Scientist: The site centers on a tyrosine at the very end of the target, a pterin-binding domain-containing protein from Clavibacter. The target sequence, possibly a single domain, is: MHRIGSGLLAVALGATALGGLAWATTQHPDAQPPLAVAAAAEEADPSPSVSPTPAPASASVDLSAPWRGPANSVLAGIMEDFPDDVAEARLEGDVPTVASSGAAPAEVVERLRALERPYDVQEGLGISSVELNQVVGALSERTLVVAPDRTFAIGASVRDRAFTVDIGASSSDDPSDLRVDVDELEDRIRAGIPAADLAGFDVVVTVDPRFTIGY

The starting minibinder, 94 residues long, is: MKKLREDTIIRLRSIDPEPGRPPVIYGGPPIRYREAPEAIRSFAERYEDDPDVSIDVEIISPDGEFPDVPAPEGYELVVKEVKGNILHAEVKRR

Predicted structure:
């Protein structure tokens, strides 16, 4: 009955690559003739140990493919079992992807290998799911103080390394006065969150007076 | 018998999980307590087909007292936390 679990928000824009994701960990400009080795998951020789012989897929993602359900179950289990280590575990297109605060736990990697499909592990994000949820909750409470009469939606984008605070309508908004000082709101909201808790993530405030949550 | 004070703030929130991602917390504008049963029912019916979304009622009581808040027919409010002058209750279908 604990339904307060992971959720998502619309902000997950196409991640910029860098994302402390793929970094980094691999850097040898030296000569390795052919070895862009298994970029999948890093250096652990993540070969698909199964021989996948499916027919060639089309250029688009097949959301009904039968492997997706089991893969999503593994990713959900990783989030349930490692919330202090993992920030996000989901399919990126067809690729099971885990973003880890530090080094990924060995069992997380073992579970991903058991899918016998290419996967991606991004390490060193600096924040876990538990911490992301704590910051989102703190932003919700701070926004209640700063903008107590407004609708809001608050979430996080691991891809963009940003917490997002979307602020909308107030019952007292005058439509003819569309000015809202977004920078001032952002400064006041950010001021309520210790900078160390943000782990290098931005806080991005947007205001749309037409954004409402109807009852 | 005790009624909520007129300056009590009631807010409805939804916590929308997505597997593998951080949750999103949506918060609506404050409502008056006499509007709460209808607002709770309307909001809960919106998410009736999505059992993973949690709906809660946030009650901010200026004097720290929390008389019963009437639940709409078909629903109950289950108090989950009281923290200072703020009470959080989950909305559950009976």
């Amino acid at each position: 009955m604990h339904r307060i679990g992971s959720g998502l928000l619309a902000v997950a824009l196409g991640a910029t690559a860098l994302g402390g994701l793929a970094w980094a960990t691999t850097q040898h400009p030296d000569a390795q003739p052919p070895l862009a080795v298994a970029a999948a998951a890093e250096e652990a020789d993540p070969s698909p140990s199964v021989s996948p012989t499916p027919a060639p897929a089309s250029a688009s993602v097949d959301l009904s493919a039968p492997w997706r359900g089991p893969a999503n179950s593994v990713l959900a289990g990783i989030m349930e079992d490692f919330p202090d280590d993992v920030a996000e575990a989901r399919l990126e297109g067809d690729v099971p992807t885990v973003a880890s605060s530090g080094a990924a736990p060995a069992e997380v990697v073992e579970r991903l290998r058991a899918l016998e499909r290419p996967y991606d592990v991004q390490e060193g994000l600096g924040i876990s799911s538990v911490e992301l949820n704590q910051v989102v909750g703190a932003l919700s409470e701070r926004t209640l103080v700063v903008a107590p009469d407004r609708t809001f939606a608050i979430g996080a984008s691991v891809r963009d390394r940003a917490f997002t605070v979307d602020i909308g309508a107030s019952s007292s908004d005058d439509p003819s006065d569309l000015r809202v000082d977004v920078d001032e709101l952002e400064d006041r909201i950010r001021a309520g969150i210790p900078a160390a808790d943000l782990a290098g993530f931005d806080v991005v405030v947007t205001v749309d007076p037409r954004f409402t949550i109807g009852y | 018998m005790k009624k909520l004070r007129e300056d009590t703030i009631i807010r409805l929130r939804s916590i929308d999980p997505e597997p593998g991602r951080p949750p999103v917390i949506y918060g609506g504008p404050p409502i008056r307590y006499r509007e709460a049963p209808e607002a709770i029912r309307s909001f809960a019916e919106r998410y009736e087909d999505d059992p993973d979304v949690s709906i809660d009622v946030e009650i901010i009581s200026p004097d720290g007292e929390f008389p019963d808040v009437p639940a709409p027919e078909g629903y109950e409010l289950v108090v989950k936390e009281v923290k200072g002058n703020i009470l959080h209750a989950e909305v559950k279908r009976r």

How do they meet?

Colleague: Every structure and effect here is computed by a model, with no binding measurements behind it. Several binder residues surround that tyrosine, Y215, while the binder's second strand pairs with the target's backbone at F152 and I154.

Scientist: Take D to S at position 52 of the binder, a loop residue with no steady target contact. What happens?

Colleague: The mutation is predicted to be neutral. The pose shifts, but serine finds no lasting partner either. The starting design remains the running best.

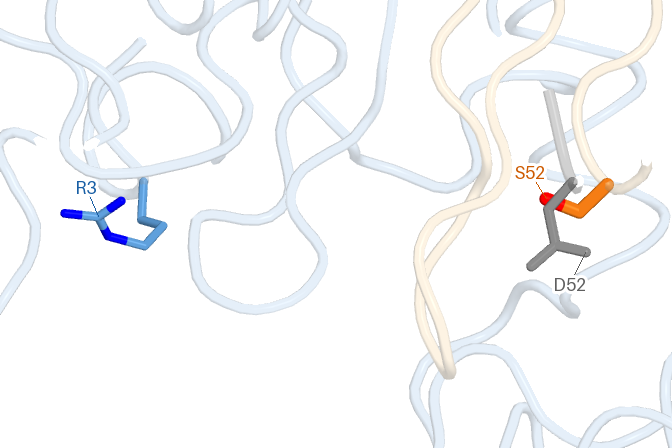
D to S at position 52 beside target R3, with the old side chain gray, the new one orange and target residues blue. The close-ups each come from a single predicted structure, whose polar contacts are dashed; a bond that most other predictions lack is treated as absent in the text.

Scientist: And R to P at position 11? That first-strand arginine hydrogen-bonds to the backbone of target P148 and R150.

Colleague: Predicted affinity is far lower, and no reliable pose emerges. Proline cannot supply those bonds and probably distorts the strand too.

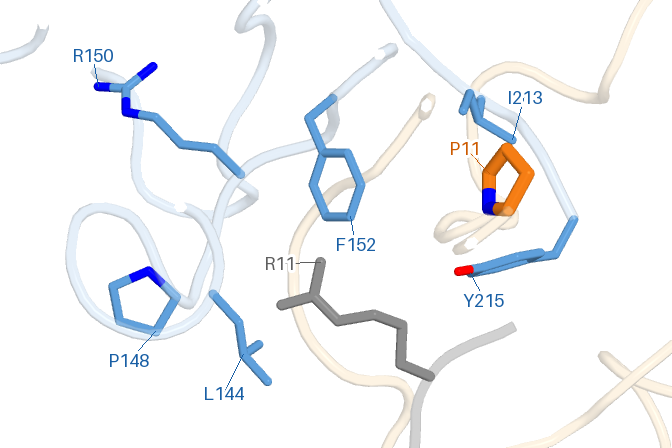
R to P at position 11, laid onto the earlier pose, with target P148 and R150.

Scientist: What about E to Y at position 18, a loop glutamate without a steady partner?

Colleague: This design is expected to be a stronger binder and becomes the running best. In a shifted pose, the tyrosine rests against target A41, and binder K83 meets target E141. Either contact might contribute.

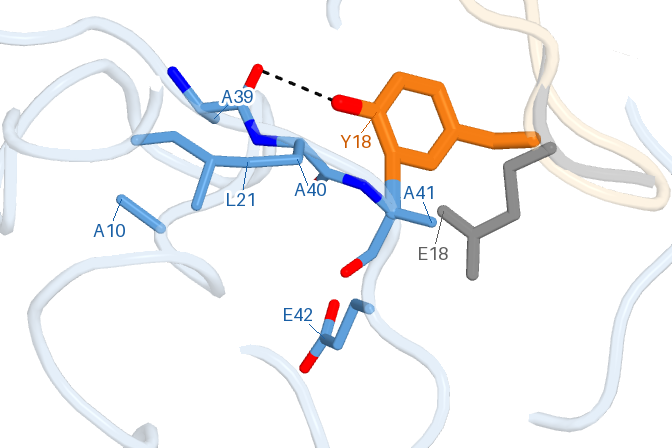
E to Y at position 18 near target A41, with the old binder laid onto the new pose.

Scientist: Binder P22, in a loop, lies against target A156. How does P to H at position 22 fare?

Colleague: It is predicted to bind more weakly. Histidine touches target L132 as well as A156, but binder P29 and K83 lose target T151 and E141, respectively. Proline's rigidity may help position the loop.

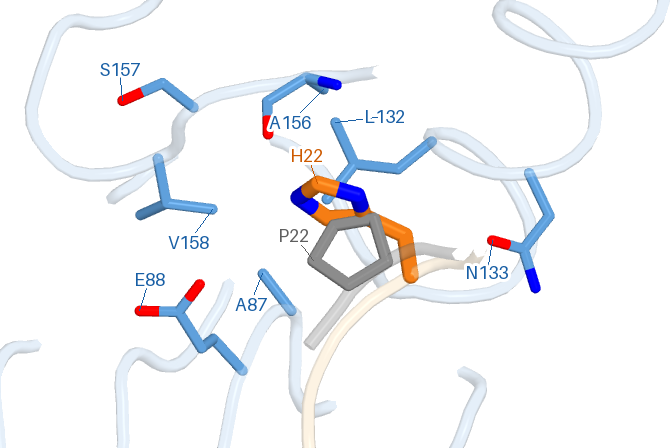
P to H at position 22, with target L132 and A156.

Scientist: And F to Y at position 43, where the binder's second helix touches target I213 and Y215?

Colleague: Predicted affinity is about the same, so phenylalanine stays. Tyrosine keeps both contacts, suggesting that either ring serves. Elsewhere, binder E58 gains target L144 while binder K83 leaves target E141.

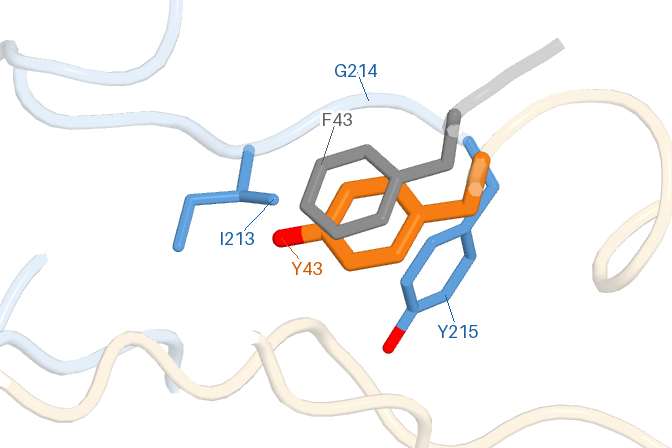
F to Y at position 43, with target I213 and Y215.

Scientist: In the same helix, A39 sits against target Y215. What does A to F at position 39 do?

Colleague: It is predicted to be strongly deleterious, and the binder cannot be placed with confidence. A phenyl ring probably overfills a space that suits a methyl group.

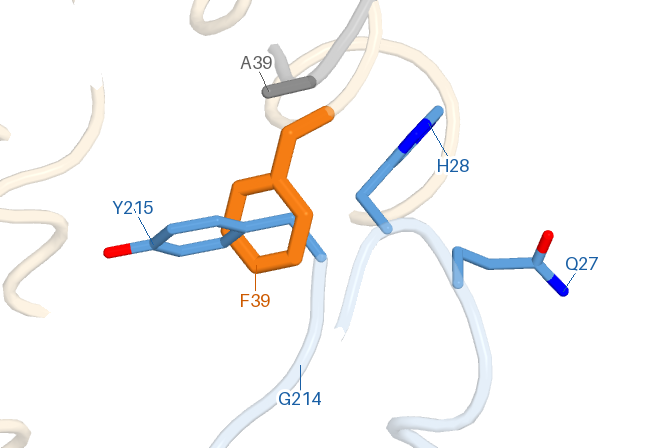
A to F at position 39, laid onto the earlier pose, with target G214 and Y215.

Scientist: How about P to Y at position 30, a loop residue touching target D149?

Colleague: That design is expected to be a much weaker binder. There is no dependable pose to inspect, but proline may shape this loop, which also contacts target Y215.

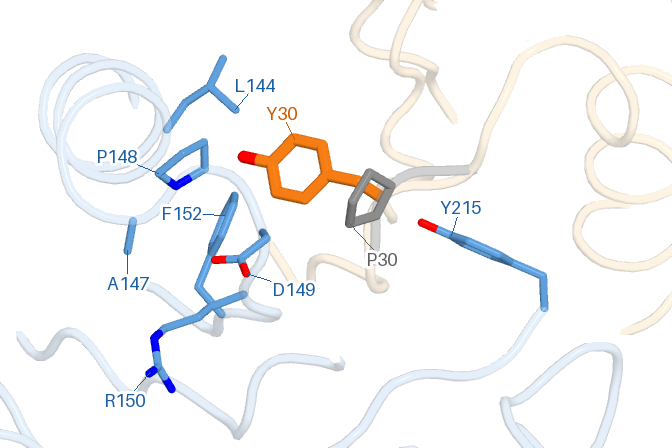
P to Y at position 30, laid onto the earlier pose, with target D149 and Y215.

Scientist: Binder R21, in a loop, touches target E88 and the similarly positive R90. What about R to E at position 21?

Colleague: The reversal is predicted to be neutral, so arginine stays. Glutamate touches both residues, perhaps just trading repulsion from R90 for repulsion from E88.

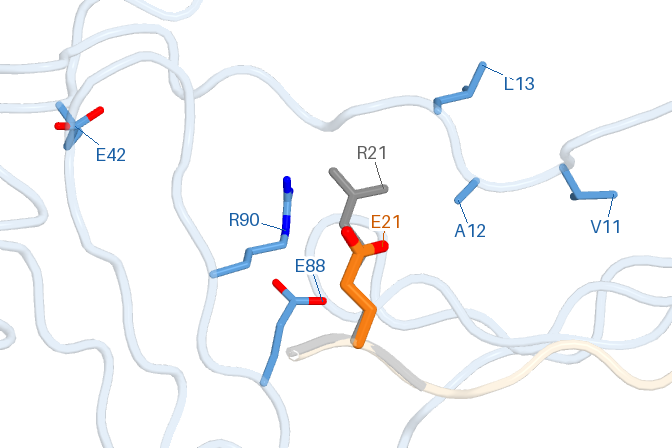
R to E at position 21, with target E88 and R90.

Scientist: On the binder's third strand, I60 leans on target L144. What follows from I to A at position 60?

Colleague: Predicted affinity is far higher, making this the running best, with Y18 retained. Alanine still touches L144, and binder E58 now does too. The smaller side chain may let the strand settle against the target's helix.

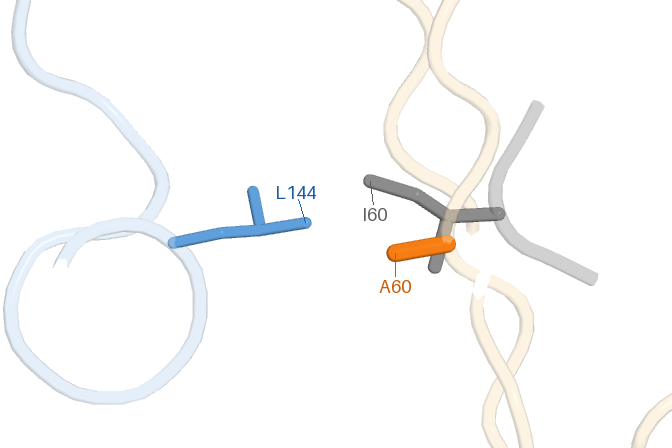
I to A at position 60, with target L144.

Scientist: And R to K at position 11? The arginine now touches target F152 besides bonding to P148 and R150.

Colleague: The design is predicted to bind far more weakly. Lysine lies against target L144 without those bonds, and binder P29 and A39 lose their packing against target Y215. Positive charge alone seems insufficient; arginine's branched tip can bridge several backbone carbonyls.

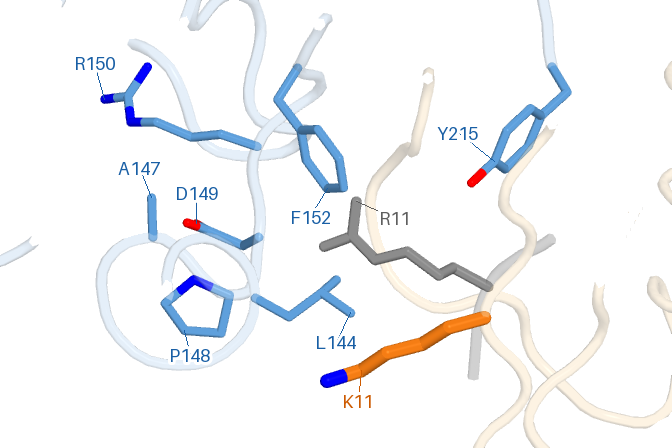
R to K at position 11, with target L144, P148 and R150.

Scientist: What about going back, Y to E at position 18? In the running best, this tyrosine has no steady target contact.

Colleague: Predicted affinity is much lower. Glutamate has no partner either, while binder P22 gains target L132 and binder P29 loses target T151. Both comparisons favor tyrosine, but the contacts don't explain why.

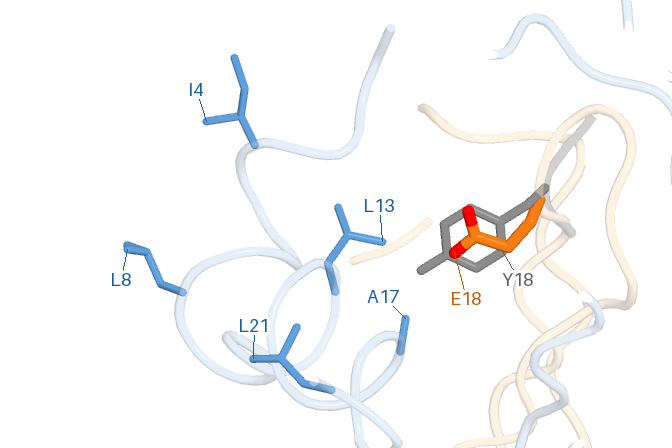
Y to E at position 18, with target L13, A17 and L21.

Scientist: Consider R to M at position 11, replacing the arginine that contacts target P148, R150 and F152.

Colleague: That is predicted to be strongly deleterious. The binder adopts a different pose, where methionine makes no lasting contact. Like proline and lysine, it apparently cannot reproduce arginine's hydrogen bonds.

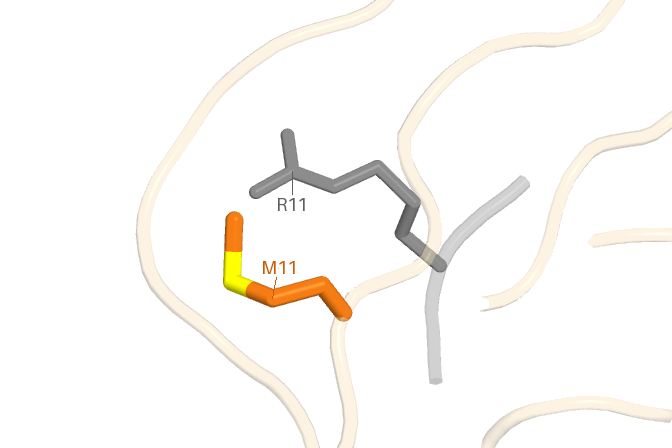
R to M at position 11, with the old binder laid onto the new pose and no target residue close enough to draw.

Scientist: Binder S42, in the second helix, hydrogen-bonds to the backbone of target Y215. What about S to R at position 42?

Colleague: A much weaker binder is expected. The new arginine finds no steady partner, and binder R11 loses target R150 and F152 while gaining L144. The long side chain probably cannot fit where serine bonds, displacing the binder.

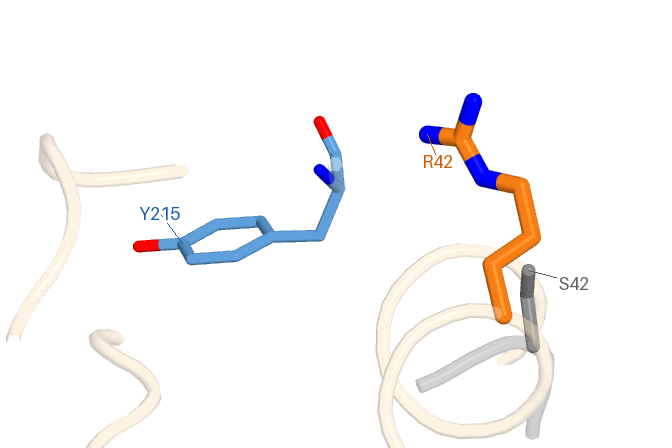
S to R at position 42, with target Y215.

Scientist: And D to E at position 49, a loop residue with no lasting target contact?

Colleague: Predicted affinity is lower. Glutamate gains no partner, binder S42 loses its bond to target Y215, and binder P29 leaves target T151. Those losses may matter, though how the mutation causes them is unclear.

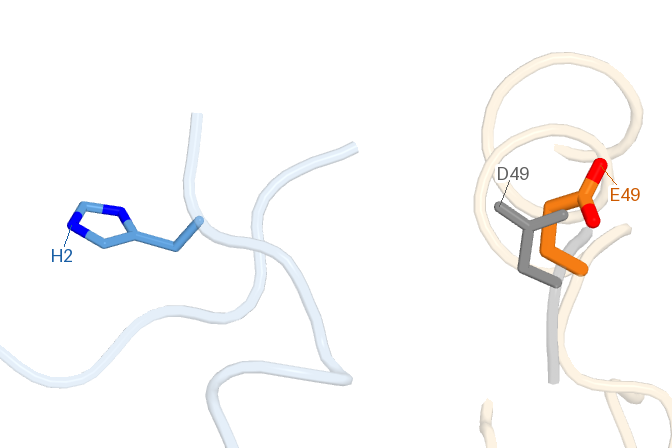
D to E at position 49, with target H2.

Scientist: Binder E58, on the third strand, touches target L144. How does E to D at position 58 fare?

Colleague: It is predicted to bind more tightly and becomes the running best. Aspartate keeps the L144 contact, which binder R11 and R13 gain and binder A60 and I86 lose. R11 also bonds to the backbone of target A147. The shorter side chain may make room for the arginines.

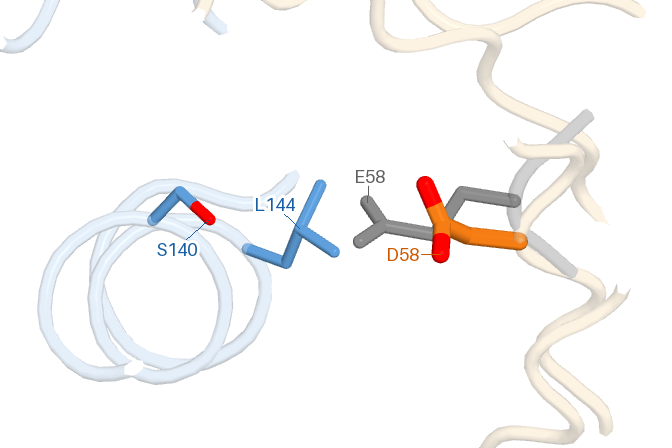
E to D at position 58, with target S140 and L144.

Scientist: What about L to N at position 12? This first-strand leucine rests on target Y215 and hydrogen-bonds to it through its own backbone.

Colleague: Predicted affinity is far lower, with no trustworthy pose, so leucine stays. Polar asparagine is probably a poor substitute for a hydrophobic surface against the ring.

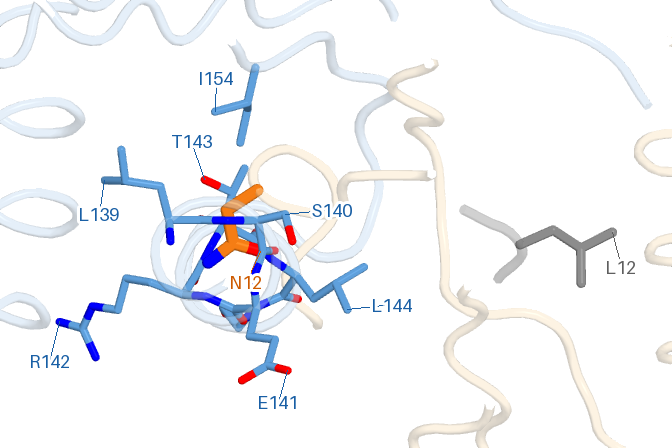
L to N at position 12, laid onto the earlier pose, with target S140, L144 and I154.

Scientist: Which design comes out best overall?

Colleague: The one carrying E to Y at position 18, I to A at position 60 and E to D at position 58. Its modelled interface is confident, and its predicted affinity is far higher than the starting design's. Its sequence is: MKKLREDTIIRLRSIDPYPGRPPVIYGGPPIRYREAPEAIRSFAERYEDDPDVSIDVDIASPDGEFPDVPAPEGYELVVKEVKGNILHAEVKRR

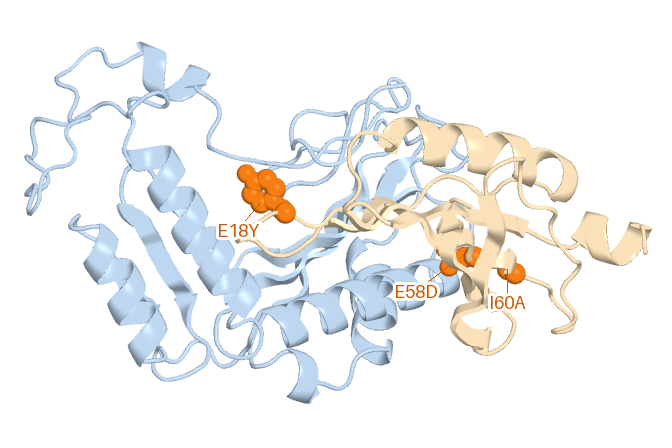
The final complex, with the target pale blue, the binder pale orange and side chains that differ from the start as orange spheres.

Scientist: So what does this target want from a binder?

Colleague: The predictions favor a close fit around target Y215: hydrophobic leucine at binder position 12, small alanine at 39, hydrogen-bonding serine at 42, and phenylalanine or tyrosine at 43. They favor arginine at 11, bonding to the backbone of target A147, P148 and R150. Binder I25 and G27 provide the strand pairing, though no mutation tests them.

Facing target L144, the shorter alanine at 60 and aspartate at 58 are preferred. So are prolines at 22 and 30 and, for unclear reasons, tyrosine at 18 and aspartate at 49. Positions 21 and 52 tolerate the mutations tried. The predictions argue against bulk at 39 or 42, a polar residue at 12, and treating lysine as equivalent to arginine at 11.